Supplementary Note: Stepwise substitution in a helical minibinder against an Xre/MbcA/ParS-like antitoxin domain

The site considered here poses a mixed chemical problem. A nonpolar groove, lined by alanine, valine, leucine and phenylalanine side chains, is bordered by several arginines and a few glutamates, with two tryptophans exposed on a nearby loop. A binder must fill the groove with nonpolar groups of the right size while placing charge correctly along its edges. The target was the antitoxin Xre/MbcA/ParS-like toxin-binding domain-containing protein from Sphingomonas, and the binder was a small helical protein of 83 residues. All structures and binding effects described below were computed; none was measured.

Target sequence: MRARLLVGAQLVGWTGWHVRGNRRPVMSIEARRAVTTPAVRVFRGISKAWRLDVREEVRLLGLPRPVWSEIARGSPQALTTEALRRIAFLAGVFEAINTLFPPERADAWMRAPNAAPMFGGRSALDLMVETGPPGVRAVRLYLQGELYG

Starting binder sequence: MRERLERFLEKLRREGPASATDEDYLDLAEALDELARRPDDREARGNGFDILEYILDGGSSAFPSPEAAEKALRSVIRSFRRR

This is the structural model for those sequences.
Amino acid sequence: MRARLLVGAQLVGWTGWHVRGNRRPVMSIEARRAVTTPAVRVFRGISKAWRLDVREEVRLLGLPRPVWSEIARGSPQALTTEALRRIAFLAGVFEAINTLFPPERADAWMRAPNAAPMFGGRSALDLMVETGPPGVRAVRLYLQGELYG
Amino acid sequence: MRERLERFLEKLRREGPASATDEDYLDLAEALDELARRPDDREARGNGFDILEYILDGGSSAFPSPEAAEKALRSVIRSFRRR
């Protein structure tokens, strides 16, 4: 049976599961702290590899600089759910590009101007820093096509 | 660890990404922490963070299909084989 179902706010196709904002329950602070540890470790590694400065870091994470500074120094403070989501996106990009190319080529690709229409002459890194999550998602999807296609 | 992640995979298949509980996030956090420390296993590490995005975002962004998400989580589970 095809569900154009009406449970009021249902939604795209008929999957209540995939509806944005249909998540219950929300992650507890304990769970966020637990995920924050590996997330920060991975992001610090990405930052080192791409030679990010602090301005680029906070733009990519969507965090105020003081908040990021405390967490980077080892504060037990949990990242926000949004920052965790952004790190997961960035980890996907990082692992994908480094799967496709040796490290030096991967780093070069991230900063090289790219004429493909979605980049418009910007590098992938510039696109991600300038546009935030939409840009990171676009780069991830581009690379995902190379990995899964 | 592997057994807990297999239980999580079955739950995702049956109930979707919105079904994740704190216990599932804690299990995933432990797996991600191990993967983040490995010098290798780049594919499994990427898949692990893609699964995190999948459950945080309600299922749409990291994968072209639910089957791809299941395959990615199986990849993570396999990385803990023999360990």

In the starting model, binder helices 2 and 3 supplied most of the interface. Binder Phe49 lay against target Ala39, Val42, Ala88 and Ala91, while binder Asp33 paired with target Arg41, and binder Arg42 and Arg45 with target Glu95. Each step below was compared with the parent, meaning the best design up to that point.

Step 1. Two substitutions were made together, Y25W in helix 2 and D57S in helix 3. Tyr25 had rested on target Met27, and Asp57 had formed a salt bridge with target Arg85. Computed binding went up, and both substitutions were carried into the new parent. Trp25 now reached target Pro25, Met27, Ala31 and Val35, whereas Ser57 made only slight contact with Arg24 and Arg85. The binder also shifted, bringing its Arg13 and Tyr54 onto target Trp17. The larger aromatic surface at position 25 probably helped, but the pair was not separated, so neither change can be credited alone.

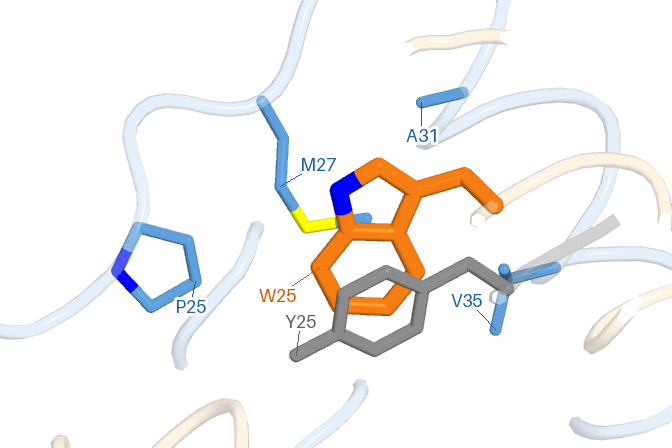
Close-up of Y25W, with the old side chain in gray, the new one in orange and target residues Pro25, Met27, Ala31 and Val35 in blue. These views use one predicted model apiece and draw its polar contacts as dashes; the text counts only contacts that most of the models share.

Step 2. The substitution F49Y was made in helix 3, where Phe49 sat against target Pro38, Ala39, Val42, Ala88 and Ala91. It was predicted to weaken binding, and the parent was kept. The Tyr49 side chain gained a hydrogen bond to the backbone of target Pro38 and still touched Val42, Ala88 and Ala91. Binder Ala36 and Arg37, however, lost their contacts with target Arg41. A likely reason is that a polar hydroxyl is poorly suited to such nonpolar surroundings, even with one hydrogen bond in return.

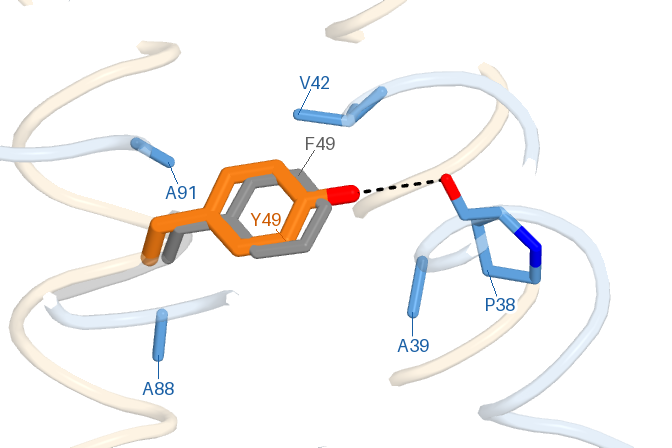
Close-up of F49Y, with target residues Pro38, Ala39, Val42, Ala88 and Ala91.

Step 3. The substitution A36R replaced a small helix 2 residue that lay against target Arg41. The result was a large predicted loss, and the parent was unchanged. The model gave no reliable placement for the variant, so its new contacts cannot be read. Like charge offers a plausible explanation, since the new arginine would have been introduced beside the target's Arg41, where binder Arg37 was already close.

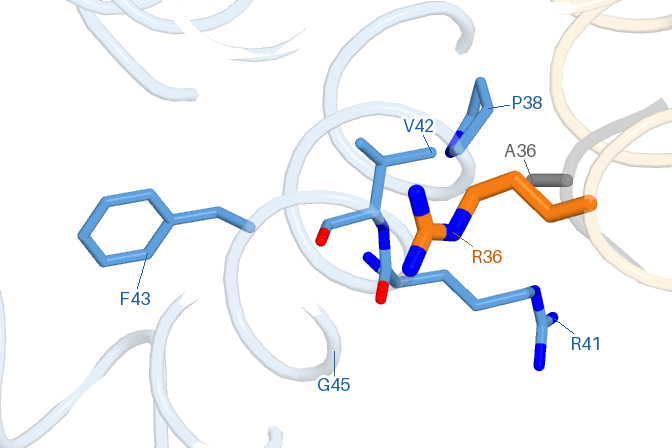
Close-up of A36R, laid onto the parent's pose, with target residues Pro38, Arg41, Val42, Phe43 and Gly45.

Step 4. W25L was combined with A68L. Trp25 covered target Pro25, Met27, Ala31 and Val35, while Ala68, in helix 4, had no steady contact with the target. Computed binding was essentially level with that of the parent, which was retained with Trp25 and Ala68. Leu25 held on to Met27 and Ala31 but gave up Pro25 and Val35. The pose moved too: binder Arg13, Tyr54 and Ala69 left target Trp17, while binder Leu56 gained Met27 and Thr81. Leucine is still nonpolar, which may be why the smaller side chain was tolerated here.

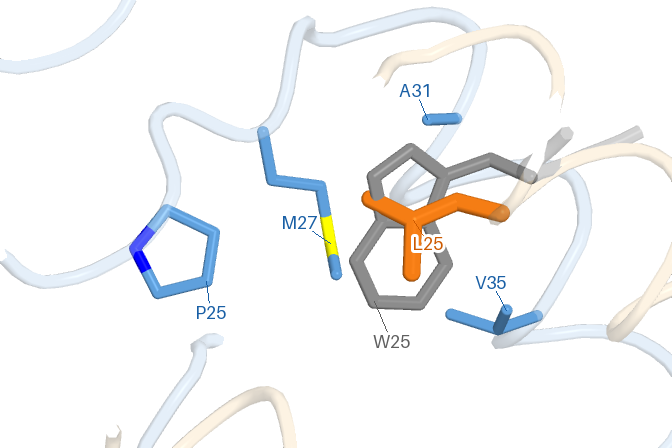
Close-up of W25L, with target residues Pro25, Met27, Ala31 and Val35.

Step 5. D33A removed a helix 2 acid that touched target Pro38 and formed a salt bridge with target Arg41. By the score the variant was far inferior, and Asp33 stayed in the parent. Ala33 kept the contact with Pro38 but could not pair with Arg41. The pose shifted, with binder Arg37 losing Arg41 and binder Phe49 losing Pro38. Loss of the negative charge opposite Arg41 is the simplest reading.

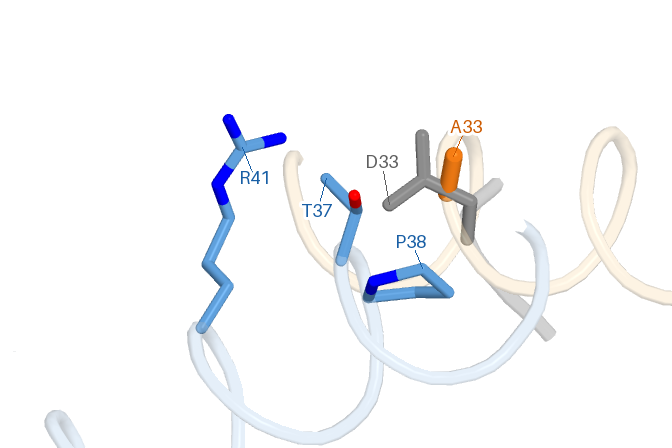
Close-up of D33A, with target residues Thr37, Pro38 and Arg41.

Step 6. D33A was tried again, this time with K71L in helix 4. Asp33 had the same contacts as before, and Lys71 had no steady contact with the target. Computed binding again fell a long way, leaving the parent in place. No dependable pose was obtained, so nothing can be said about new contacts. The outcome agrees with that of D33A alone, and K71L did not visibly compensate; its own effect remains unknown.

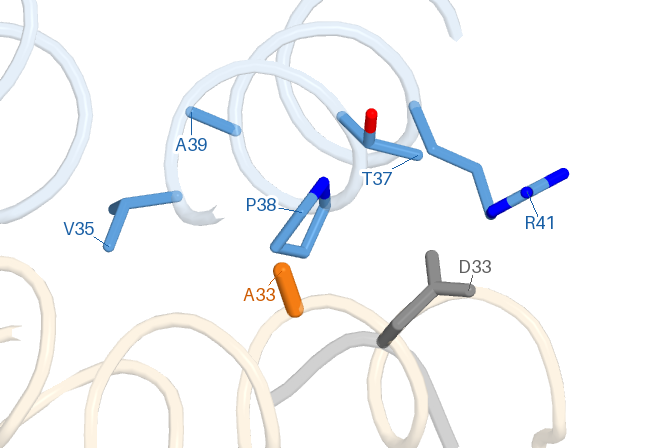
Close-up of D33A from the pair with K71L, laid onto the parent's pose, with target residues Val35, Thr37, Pro38, Ala39 and Arg41.

Step 7. R45E, in helix 3, was paired with A72S, in helix 4. In this parent's model Arg45 made just a slight contact with target Val42, and Ala72 made no steady one. The pair was predicted to weaken binding severely, and neither change was kept. Glu45 came marginally near target Phe94, and Ser72 remained without steady contact. The pose shifted, and binder Ala69 and Leu73 came away from target Trp17. Placing a negative charge in the neighborhood of target Glu95 is a probable cause, though A72S was not tested separately.

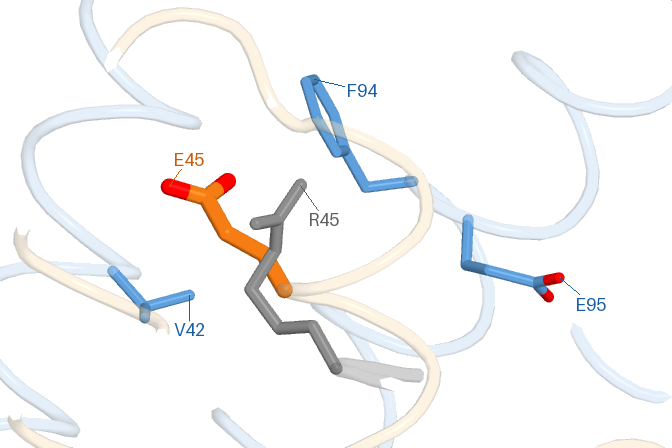
Close-up of R45E, with target residues Val42, Phe94 and Glu95.

Step 8. L73F changed a helix 4 residue that rested on target Trp17. Computed binding rose, and Phe73 was carried into the new parent. Yet Phe73 itself had no steady contact with the target. Elsewhere, binder Leu9 moved onto Trp17, binder Ala18 met target Arg23, and binder Ser57 formed a hydrogen bond with target Arg85, while binder Ile55 lost Pro25. The direct contacts of residue 73 do not explain the gain; any benefit may be indirect.

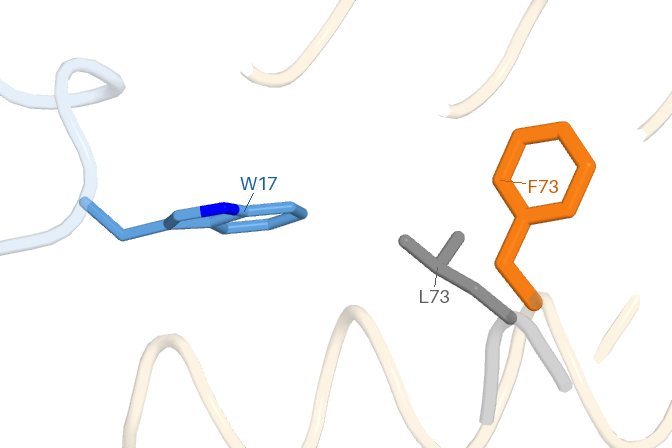
Close-up of L73F, with target residue Trp17.

Step 9. F49Y returned, now together with S57D. Phe49 was in contact with target Pro38, Val42, Ala88 and Ala91, and Ser57 was hydrogen-bonded to target Arg85. The pair was inferior by the score, so Phe49 and Ser57 remained. Tyr49 again used its side chain to hydrogen-bond to the backbone of Pro38, keeping Val42 and Ala91 but not Ala88. Asp57 formed salt bridges with target Arg24, Arg85 and Arg137. These did not offset the loss, which is consistent with the earlier cost of a hydroxyl at position 49.

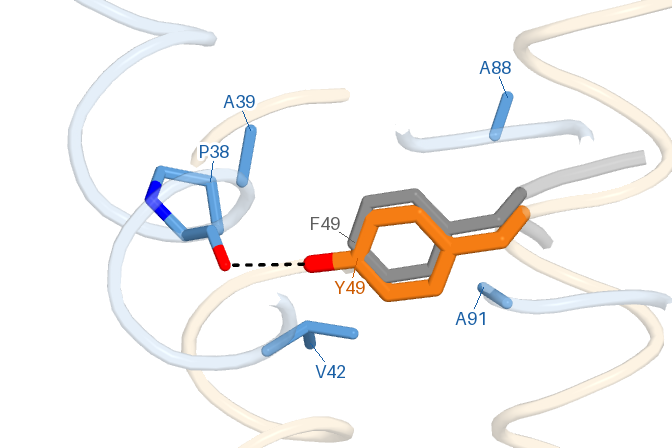
Close-up of F49Y, with target residues Pro38, Ala39, Val42, Ala88 and Ala91.

Step 10. Two tryptophans were introduced, A29W and F49W. Ala29 lay on target Ala34 and Val35; Phe49 filled the space by Pro38, Val42, Ala88 and Ala91. A large predicted loss followed, and the parent stood. Trp29 contacted Val35, Ala39 and Leu84, and Trp49 retained Val42, Ala88 and Ala91. The binder shifted, with its Arg13 leaving target Trp17 and its Trp25 leaving Ala31. So much added bulk was probably hard to accommodate, but the contributions of the two positions cannot be divided.

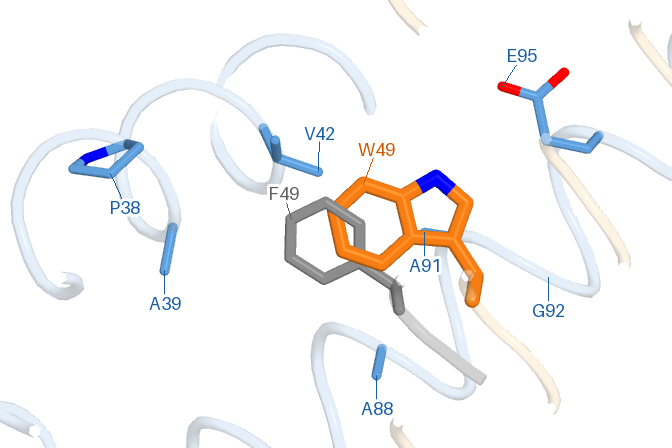
Close-up of F49W, with target residues Pro38, Ala39, Val42, Ala88, Ala91, Gly92 and Glu95.

Step 11. G16P altered a loop residue that had no steady contact with the target. Predicted binding was nearly unchanged, and Gly16 was retained. Pro16 settled on target Trp17 and binder Leu12 on target Trp14, but binder Leu9 and Arg13 lost Trp17, and binder Ala18 lost Arg23. New contacts around the tryptophans seem to have been exchanged for old ones.

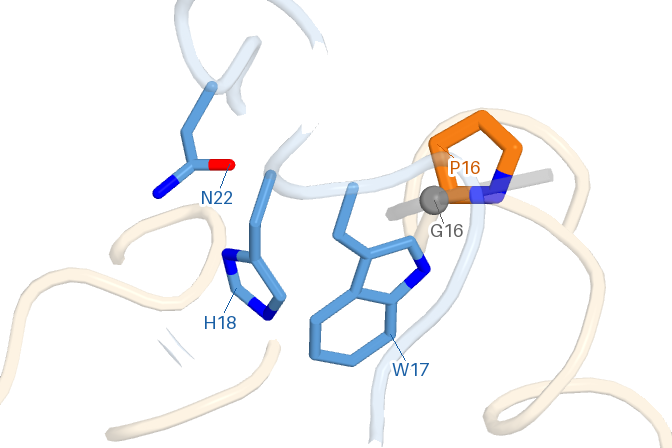
Close-up of G16P, with target residues Trp17, His18 and Asn22.

Step 12. R45Q replaced the helix 3 arginine that, in this parent, formed a salt bridge with target Glu95. The substitution was predicted to weaken binding, and Arg45 was kept. Gln45 made no more than a slight contact with Val42, and binder Arg42 also lost its salt bridge with Glu95. A new salt bridge between binder Glu53 and target Arg85 did not make up the difference. An uncharged glutamine cannot replace arginine's charge pairing with Glu95, which likely accounts for the loss.

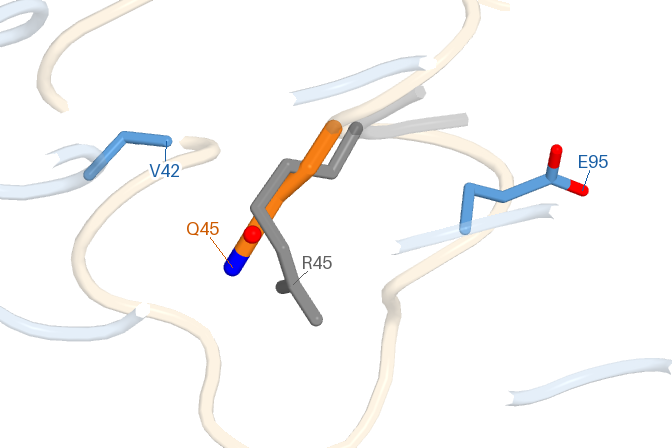
Close-up of R45Q, with target residues Val42 and Glu95.

Step 13. A29G trimmed the small helix 2 side chain resting on target Ala34 and Val35. The score barely distinguished the variant from the parent, and Ala29 was retained. Gly29 kept slight contacts with Ala34, Val35 and Pro38, while binder Leu26 moved onto Ala34 and binder Leu56 onto Met27. Those neighboring nonpolar contacts may have covered for the missing methyl group.

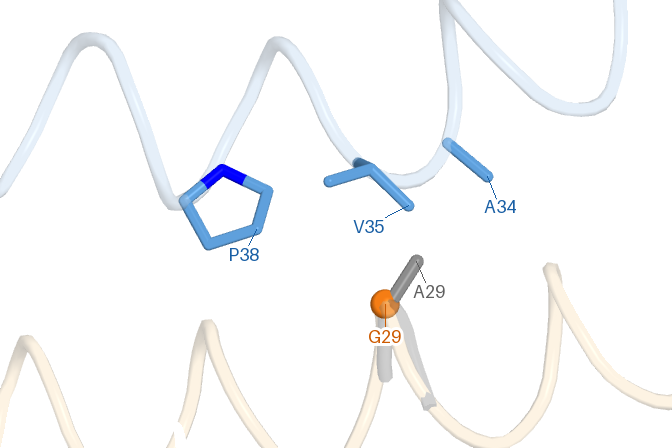
Close-up of A29G, with target residues Ala34, Val35 and Pro38.

Step 14. L56R, in helix 3, was joined with E70I, in helix 4. Leu56 lay against target Leu84 and Arg85, and Glu70 against target Trp17. Computed binding dropped sharply, and the parent was unaltered. With no trustworthy pose, the new contacts are unknown. Arginine would bring positive charge next to target Arg85, a plausible liability, although the share due to E70I cannot be determined.

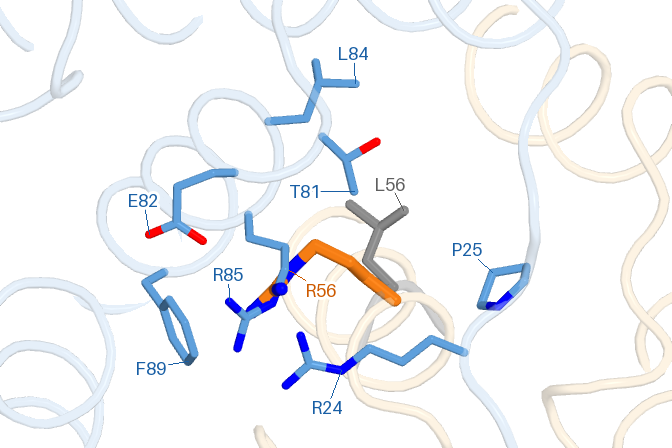
Close-up of L56R, laid onto the parent's pose, with target residues Arg24, Pro25, Thr81, Glu82, Leu84, Arg85 and Phe89.

Step 15. L56D was tested alongside L12S. Leu56 still contacted target Leu84 and Arg85, and Leu12, in helix 1, had no steady contact with the target. The score put the pair far below the parent, which was kept. Once more the model did not settle on a convincing pose. Since aspartate could in principle pair with Arg85, charge repulsion is not a sufficient account of position 56; loss of a nonpolar side chain beside Leu84 may matter as well. L12S was not isolated.

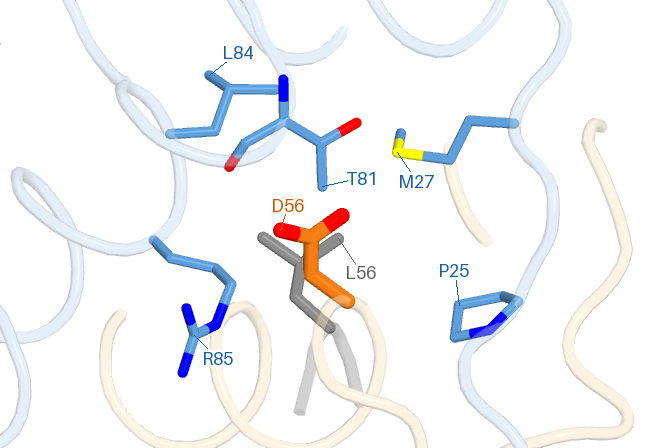
Close-up of L56D, laid onto the parent's pose, with target residues Pro25, Met27, Thr81, Leu84 and Arg85.

Step 16. L52I and L56S were introduced together in helix 3. Leu52 touched target Val35 and Ala88, and Leu56 touched Leu84 and Arg85. Binding was predicted to weaken greatly, so both leucines stayed. Ile52 contacted Met27 and Val35, and Ser56 only Met27. The pose shifted, moving binder Leu9 and Arg13 from target Trp17 to Trp14. Serine is small and polar, a poor substitute for leucine's nonpolar surface, but the part played by L52I is unresolved.

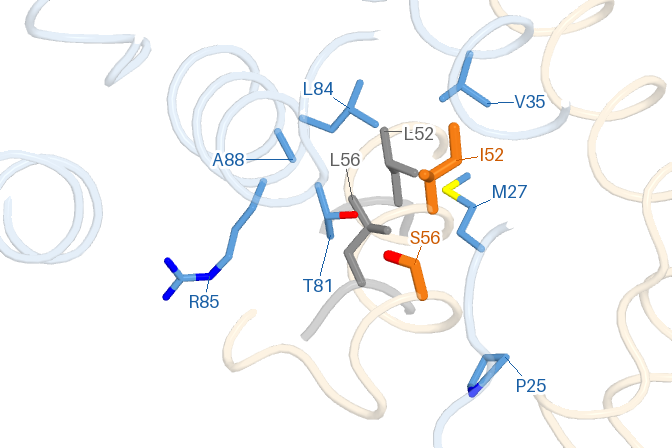
Close-up of L56S and L52I, with target residues Pro25, Met27, Val35, Thr81, Leu84, Arg85 and Ala88.

Step 17. A36M enlarged the helix 2 residue lying on target Arg41. There was no meaningful change in computed binding, and Ala36 remained in the parent. Met36 touched both Arg41 and Val42, while binder Arg37 lost Arg41, binder Phe49 lost Pro38, and binder Ser57 lost its hydrogen bond to Arg85. Unlike arginine, methionine adds length without charge, which may explain why it was tolerated.

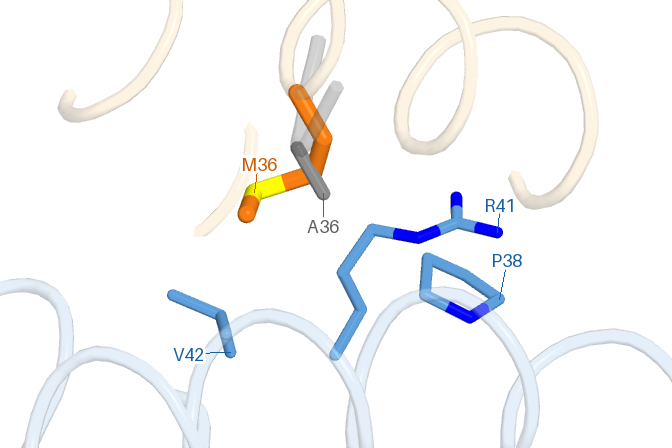
Close-up of A36M, with target residues Pro38, Arg41 and Val42.

Step 18. L56W was combined with S57D. Leu56 was in contact with target Leu84 and Arg85, and Ser57 was hydrogen-bonded to Arg85. The pair brought a large predicted loss and was not adopted. Trp56 reached Met27, Thr81 and Leu84, and Asp57 formed salt bridges with Arg24 and Arg85. Binder Arg42, however, lost its salt bridge with Glu95, and binder Leu9 and Arg13 lost Trp17. Tryptophan's bulk may have disturbed the fit, but the local contacts alone do not explain so large a drop.

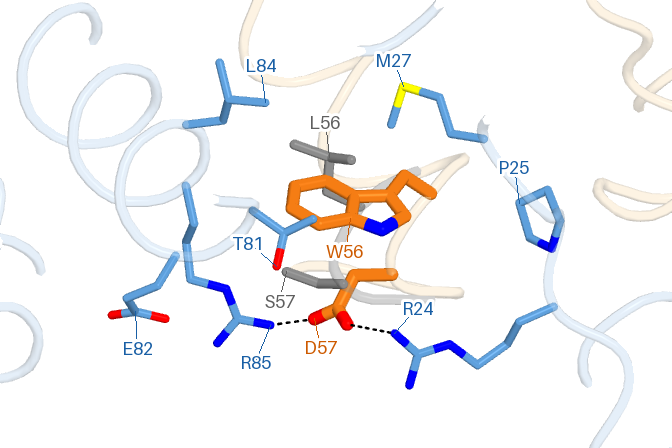
Close-up of L56W and S57D, with target residues Arg24, Pro25, Met27, Thr81, Glu82, Leu84 and Arg85.

The best design by the score was therefore the parent established at step 8, which differs from the starting binder by Y25W, D57S and L73F. It was predicted to bind better than the start.

Final binder sequence: MRERLERFLEKLRREGPASATDEDWLDLAEALDELARRPDDREARGNGFDILEYILSGGSSAFPSPEAAEKAFRSVIRSFRRR

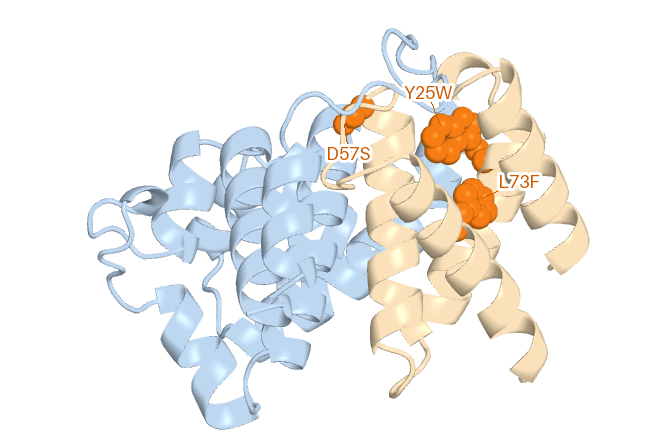
The whole final complex, with the target in pale blue, the binder in pale orange and the side chains that differ from the start shown as orange spheres.

Taken together, the predictions favor a binder that keeps a nonpolar core and matches charge at its edges. At position 49, phenylalanine suits the pocket formed by target Pro38, Val42, Ala88 and Ala91; tyrosine lowered the score alone and in a pair, and tryptophan failed alongside A29W. At position 56, leucine against Leu84 and Arg85 is favored, since arginine, aspartate, serine and tryptophan all accompanied large losses, though always with a second substitution. Position 33 calls for an acid facing target Arg41, and position 45 for a base facing target Glu95. Position 36 tolerates alanine or methionine, but arginine there should be avoided.

Other positions appear more forgiving or less certain. Position 25 favors a nonpolar side chain over Met27 and Ala31; tryptophan arrived with a gain, and leucine, paired with A68L, scored about as well. Position 29 accepts alanine or glycine, and tryptophan there is doubtful. Serine at position 57 came with a gain, while aspartate returned only in losing pairs, so its own effect is open. Phenylalanine at position 73 is favored, for reasons the contacts do not show. Above all, the predictions advise against polar groups in the groove, like charges beside Arg41 or Glu95, and the assumption that added salt bridges will repay a disturbed nonpolar core.